Mutating a minibinder against a Roseibium NUDIX hydrolase

A tryptophan on a loop is the most distinctive residue of this site on a NUDIX hydrolase from Roseibium. The site also takes in hydrophobic strand residues, several glutamates and basic loop residues. The binder is a helical protein of 64 residues. All structures here are modeled, so every effect on binding is a prediction rather than a measurement.

Target sequence: MSNIAELVIPQTAALPLRWNSGKPRVLMITSRETRRWVIPKGWLMKGKKPWESARIEACEEAGALGRIHTKPLGTYHYVKTLPRGESCRCEVHVYPLVVERLKKNWRERDERSRRWFSAKKAAKLVSEPELSALLLELAGSRGANLIPGKLRQIS

Starting binder: SILEVLSKMIKAIKAAQKGKITAEDAEELMKKSKEELKKEKDRDNKKFYVALYETLKKEVEKNQ

Modelled complex:
């Protein structure tokens, strides 16, 4: 029996990363309404691969440009509730983005703050338990195995 | 408002999954939703509308 009473809508997210002395740093932005620290995410775009949509959202929301991986690091879920009480479950696929440059002026600059955090700190700041768990895995000694050596390249 | 349309669309999709909405009712909602979309300026709401529109279309087609 299908349990389709629960509506699930896919989303995509970029996890913007760089490495400082072998340690991962995560670029976070504030949400527009609640001002919580989040990663860039958005709805899937017609005609685009999920990682392409994630790369676009990272540029628009965080001004982050770089190389997006096409294999997701993982997924997380949350419930989106509209003011009238209707809700859906959002399933977010997370794609690592190796940040090569940050734009000084980007589309949502006036709506969001942007800051680098350690992966451990980022894990404490996000609201979603599954996303927190992904960030903790990235911060641990096994984190290097989750993302190819290209993200561990240090100047 | 677009938020009211988005709520109605979620409700309609859930009804379509249960086979409790006619194709005519769904088509009417989708037609009226396009009018409200033209007025909406928020990019995230517009993208969410498109995601829900495509989902409703699929669900209605499944239950014909």
């Amino acid at each position: 029996m299908s349990n389709i009473a629960e509506l699930v809508i896919p989303q995509t997210a970029a996890l913007p990363l760089r490495w400082n002395s072998g340690k991962p740093r995560v670029l976070m932005i504030t949400s527009r309404e609640t001002r919580r620290w989040v990663i860039p995410k958005g709805w899937l775009m017609k005609g685009k691969k999920p990682w392409e949509s994630a790369r676009i959202e990272a540029c628009e929301e965080a001004g982050a440009l770089g190389r997006i991986h096409t294999k997701p690091l993982g997924t997380y879920h949350y419930v989106k509730t509209l003011p009238r009480g209707e809700s859906c479950r959002c399933e977010v696929h997370v794609y690592p983005l190796v940040v090569e440059r940050l734009k000084k002026n980007w589309r949502e600059r006036d709506e969001r703050s942007r800051r680098w955090f350690s992966a451990k700190k980022a894990a404490k700041l996000v609201s979603e338990p599954e996303l927190s768990a992904l960030l903790l895995e990235l911060a641990g000694s096994r984190g290097a195995n989750l993302i190819p050596g290209k993200l561990r390249q240090i100047s | 408002s677009i938020l009211e349309v988005l709520s109605k669309m979620i409700k309609a999709i859930k009804a379509a999954q249960k086979g409790k909405i006619t194709a005519e009712d769904a088509e009417e909602l989708m037609k009226k939703s396009k009018e409200e979309l033209k007025k909406e300026k928020d990019r995230d709401n517009k993208k969410f509308y498109v995601a829900l529109y495509e989902t409703l279309k699929k669900e209605v087609e499944k239950n014909q």

The binder's first helix lies along target L7 and the stretch from L82 to S87. Its third helix meets target I9, W43, K80 and the acidic pair E57 and E60. Each variant carries two binder mutations and is compared with the working design, the best so far, which is initially the starting binder.

Here L6R with Q17L sharply lowers predicted binding. Both sit in the first helix, where L6 only grazes target L82 and Q17 grazes target I4 and L7. The variant cannot be placed reliably on the target, and such light original contacts do not explain why.

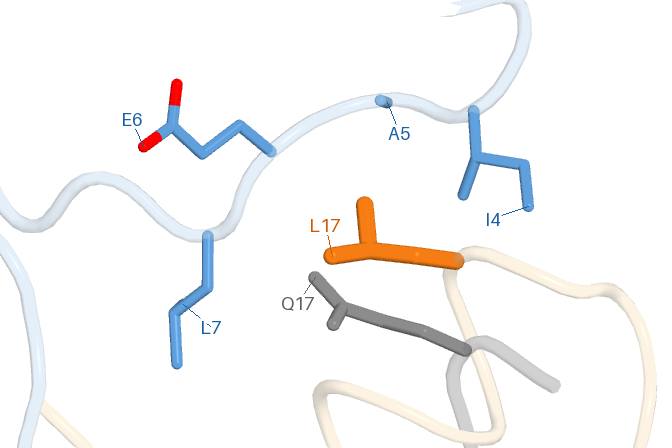
Q17L beside target I4, A5, E6 and L7, with the old side chain gray, the new one orange and target residues blue. Throughout, dashed lines are the polar contacts of just the one model drawn; the discussion ignores those that don't recur across predictions.

Predicted affinity after L6I and F48W falls far below that of the working design. F48, in the third helix, rests against target W43, K80 and C88. The larger tryptophan trades C88 for L82, which I6 also contacts. Binder I10 loses L82 and K14 loses its hydrogen bond to the target S87 backbone, so crowding may displace the first helix.

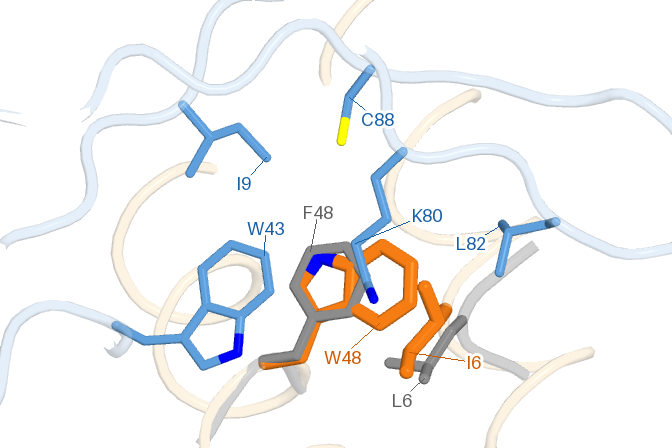
F48W and L6I with target I9, W43, K80, L82 and C88.

Incorporating S7Y and R43D is expected to reduce affinity greatly. Serine 7 touches target E86, while tyrosine also reaches P83 and R84. At the start of the third helix, R43 pairs with target E60, whereas aspartate pairs with R107. Binder L3 loses target P83 and I10 loses E86 and S87, suggesting that the bulky ring disturbs neighboring packing.

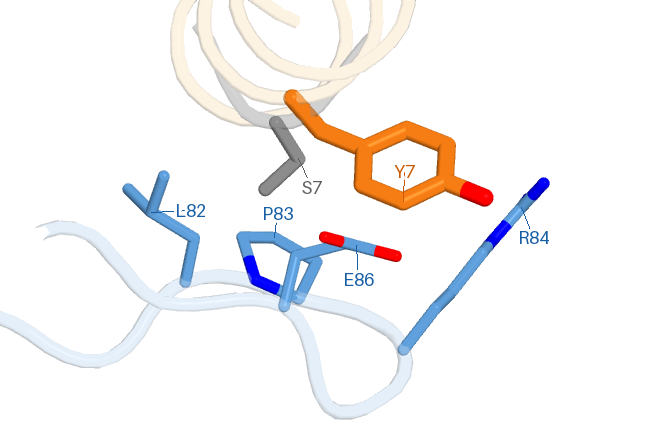
S7Y with target L82, P83, R84 and E86.

Modeling suggests that with K11R and T55R the binder gains affinity. R11 adds a salt bridge to the contact lysine made with target E86. T55 touches target I9, but the longer arginine also lies against L7 and hydrogen bonds to the V8 backbone. Its hydrocarbon stem and polar tip plausibly suit this strand, though either mutation could supply the gain. This becomes the working design.

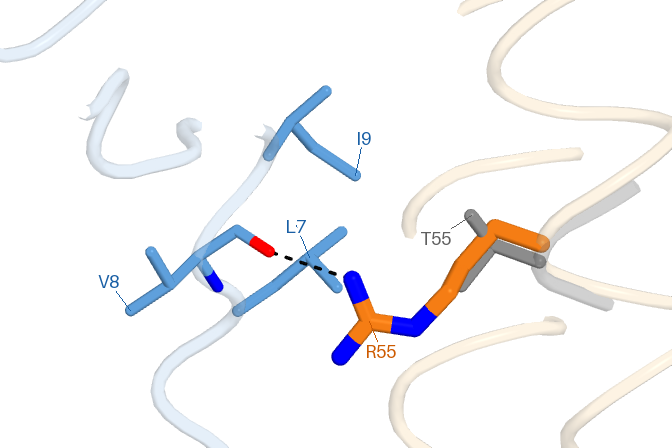
T55R with target L7, V8 and I9.

Here L6M with D44R lowers predicted binding. Methionine, like leucine, only brushes target L82. D44, in the third helix, hydrogen bonds to target W43; arginine gives that up for a salt bridge with E108, close to R32 and R112. Repulsion from those arginines may contribute, as may binder K47 losing W43 and L52 losing I9.

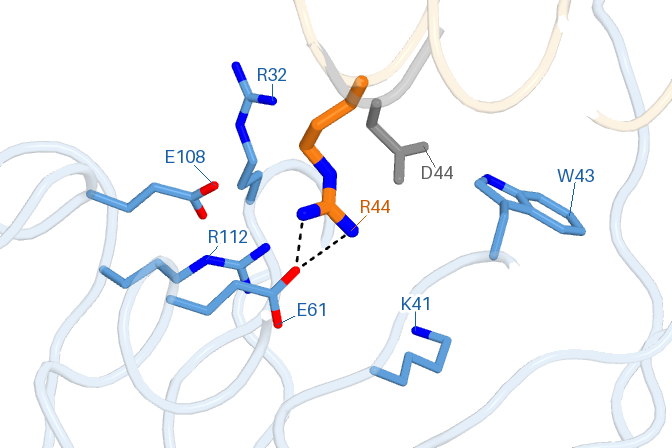
D44R with target R32, K41, W43, E61, E108 and R112.

With R11N and R55V, modeled affinity decreases steeply. Asparagine hardly reaches target E86, and the salt bridge goes. Valine keeps target I9 but gives up L7 and the V8 hydrogen bond. Both side chains are probably too short, and binder D42 also loses its pairing with target R32.

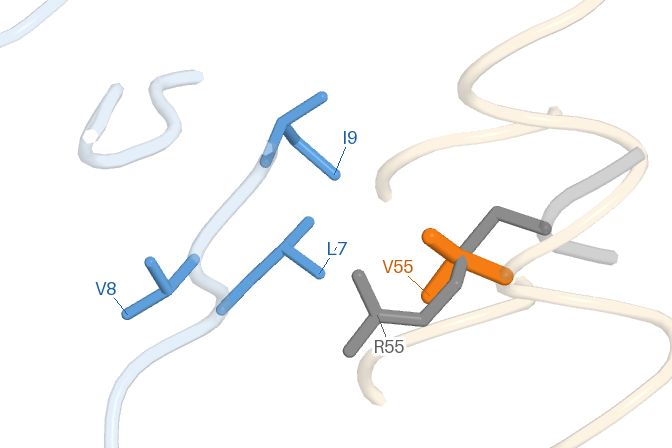
R55V with target L7, V8 and I9.

Introducing Q17R and F48L is predicted to cut affinity substantially. R17 improves on glutamine's glancing contacts, lying against target L7 and hydrogen bonding to the A5 backbone. L48 keeps target W43 and K80 but loses C88, so leucine may fill this space less well than a flat aromatic ring.

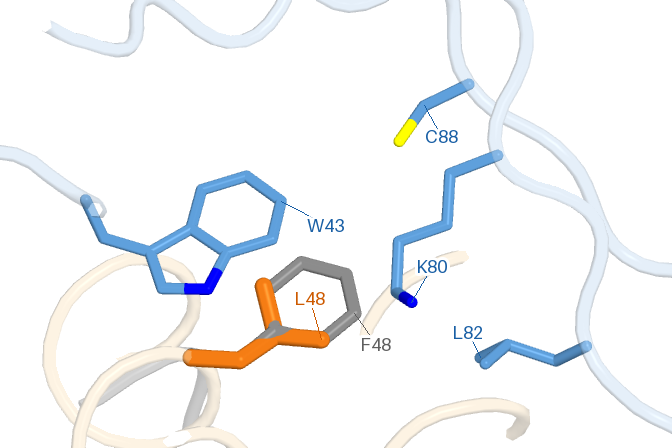
F48L with target W43, K80, L82 and C88.

In the model, F48Y and R55Y cost the binder much of its affinity. Y48 keeps all of phenylalanine's partners. Y55 covers target L7, V8 and I9 but lacks the backbone hydrogen bond, and the D42 bridge to target R32 disappears. Those polar losses may matter, or the added hydroxyl at 48 may fit poorly.

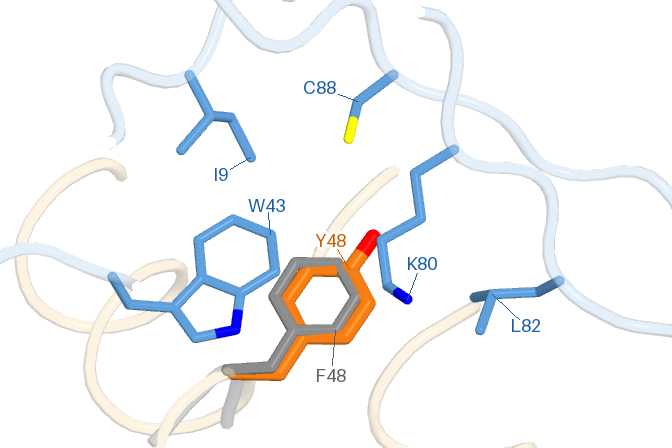
F48Y with target I9, W43, K80, L82 and C88.

Here E4Q with D42W greatly lowers predicted binding. E4 in the first helix pairs with target R84, and D42 in a loop pairs with target R32. The variant has no dependable pose. Removing both charges may be responsible, as may putting a large ring in the loop.

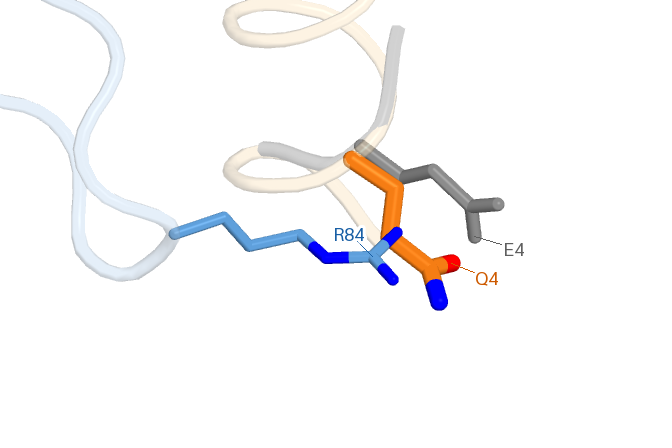
E4Q beside target R84, with the variant laid onto the earlier design's pose.

Computed affinity decreases following D44H and F48Q, and the binder shifts on the target. H44 exchanges the hydrogen bond with target W43 for one with E60 and touches M45 and I56. Q48 keeps W43 but leaves K80 and C88 for M45 and a hydrogen bond to E57. Binder S7, I13 and D42 lose contacts, and the new arrangement apparently fails to compensate.

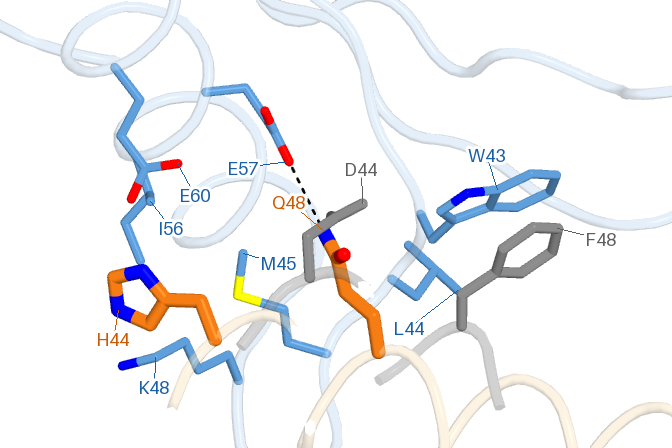
F48Q and D44H with target W43, L44, M45, K48, I56, E57 and E60, the old binder laid onto the new pose.

Incorporating R11K and K47L is expected to boost affinity. Restoring K11 keeps contact with target E86 without the salt bridge. In the third helix, K47 touches target W43 and pairs with E57 and E60; leucine instead nestles against W43 and M45. Binder R43 now pairs with E57. A hydrophobic side chain plausibly suits this patch while a neighbor handles the charge, although the two mutations are not tested apart. This becomes the working design, carrying K47L and T55R.

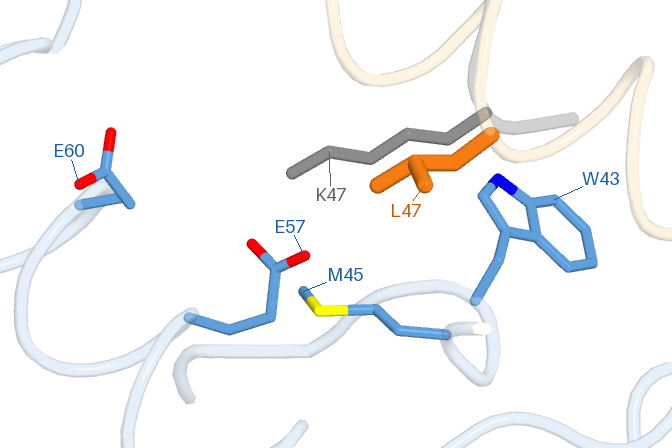
K47L with target W43, M45, E57 and E60.

Modeling suggests that the binder roughly retains its affinity with Q17M and E40S. Methionine settles against target A5 and L7, where glutamine only skims L7. Loop position 40 makes no lasting target contact either way. Loss of the D42 bridge to target R32 may offset the added packing, and the working design stays.

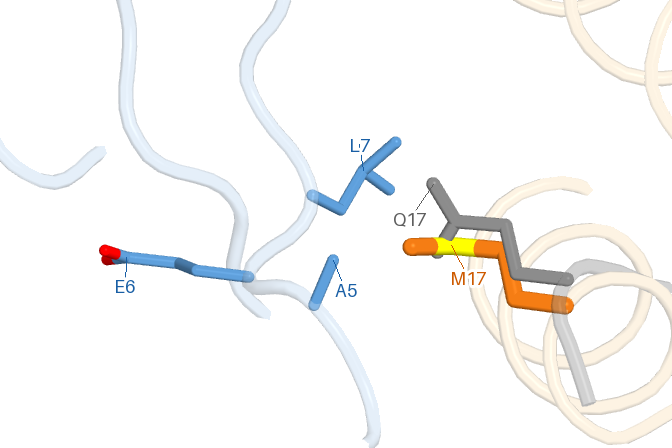
Q17M with target A5, E6 and L7.

Here S7K with I13F lowers predicted binding drastically, leaving no trustworthy pose. In the working design, S7 sits against target E86 and I13 against target L7. Both replacements are larger, so the first helix may have no room for them, however attractive a lysine near E86 looks.

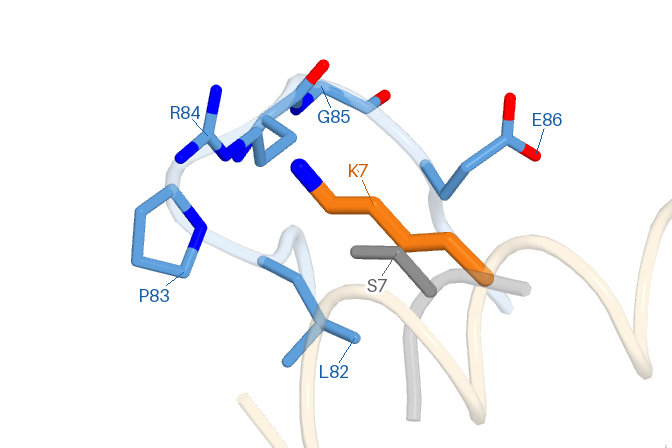
S7K with target L82, P83, R84, G85 and E86, the variant laid onto the earlier design's pose.

Relative to the working design, predicted affinity drops after Q17N and R43E. N17 touches target I4 instead of grazing L7. R43 pairs with target E57 and lies against E60 and R107, whereas glutamate holds no stable contact, perhaps repelled by the acidic pair. Binder D42 also loses target R32, and the D44 backbone loses its hydrogen bond to W43.

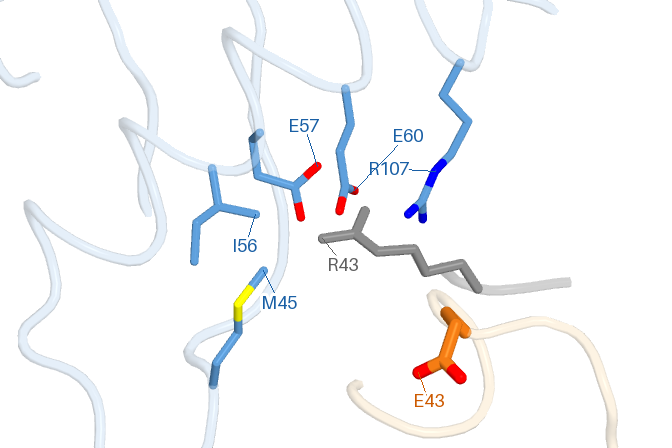
R43E with target M45, I56, E57, E60 and R107.

Introducing L3V and F48L is expected to reduce affinity severely. Valine, early in the first helix, preserves leucine's contact with target P83. F48 touches target W43 and K80 in this design, but leucine reaches only W43, and the D44 backbone hydrogen bond to W43 goes. This second large loss involving F48L points toward the ring, though each comes with another mutation.

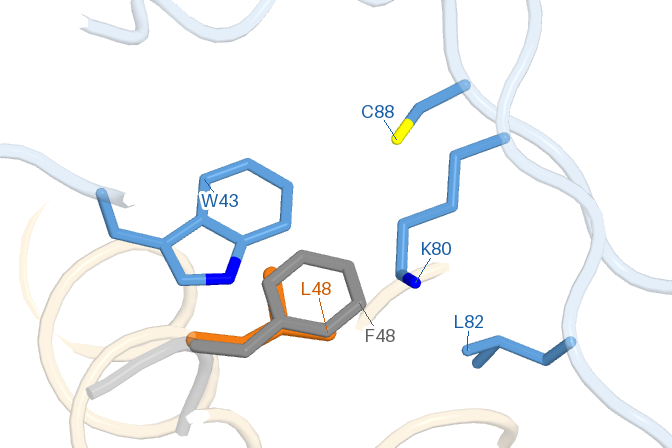
F48L with target W43, K80, L82 and C88.

In the model, the binder holds about the same affinity with K14R and E54Q. R14, in the first helix, keeps the hydrogen bond to the target S87 backbone and trades packing on L7 for a hydrogen bond to the A5 backbone. Q54, in the third helix, loses the salt bridge to target K46. That bridge may be dispensable, or the changes may cancel. The working design stays.

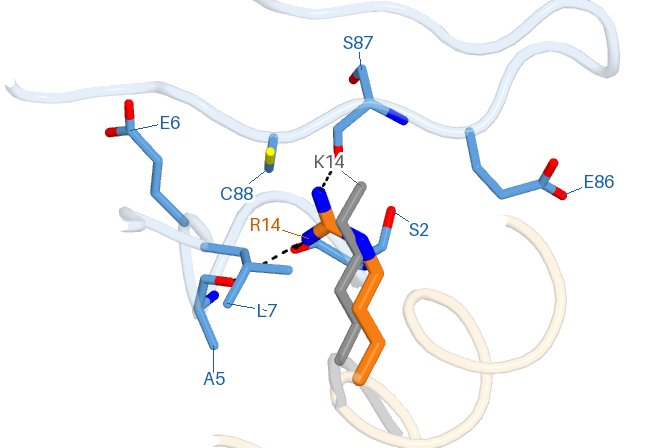
K14R with target S2, A5, E6, L7, E86, S87 and C88.

The best design overall differs from the start by K47L and T55R, has a confidently modeled interface, and is predicted to bind better.

Final binder: SILEVLSKMIKAIKAAQKGKITAEDAEELMKKSKEELKKEKDRDNKLFYVALYERLKKEVEKNQ

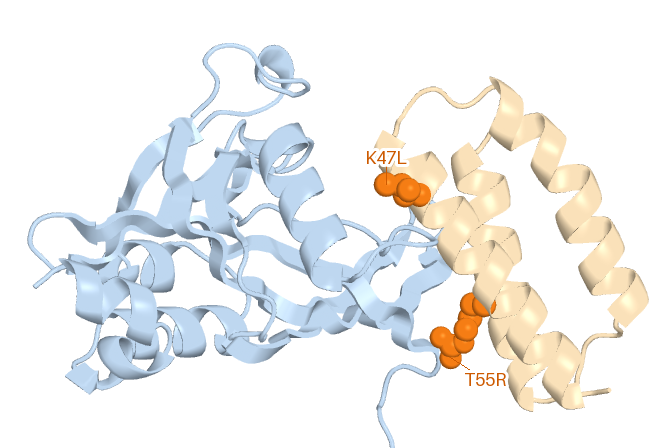
The final complex, with the target pale blue, the binder pale orange and side chains that differ from the start as orange spheres.

With paired mutations, preferences at single positions remain inferences. Around target W43, the predictions favor hydrophobic L47, a hydrogen-bonding D44 and phenylalanine at 48, where every replacement accompanies a loss. They favor a long arginine at 55 that covers target L7 and reaches the V8 backbone, with L52 on I9. Positive R43 suits target E57 and E60, while acidic E4 and D42 face target R84 and R32.

Along the first helix, the predictions favor a small residue at 7, aliphatic side chains at 3, 10 and 13, and long basic ones at 11 and 14. Binder positions 17, 40 and 54 appear to allow some variation. The predictions argue against bulk at 7 and 13, an acid at 43, arginine at 44, and trading the backbone hydrogen bond at 55 for packing alone.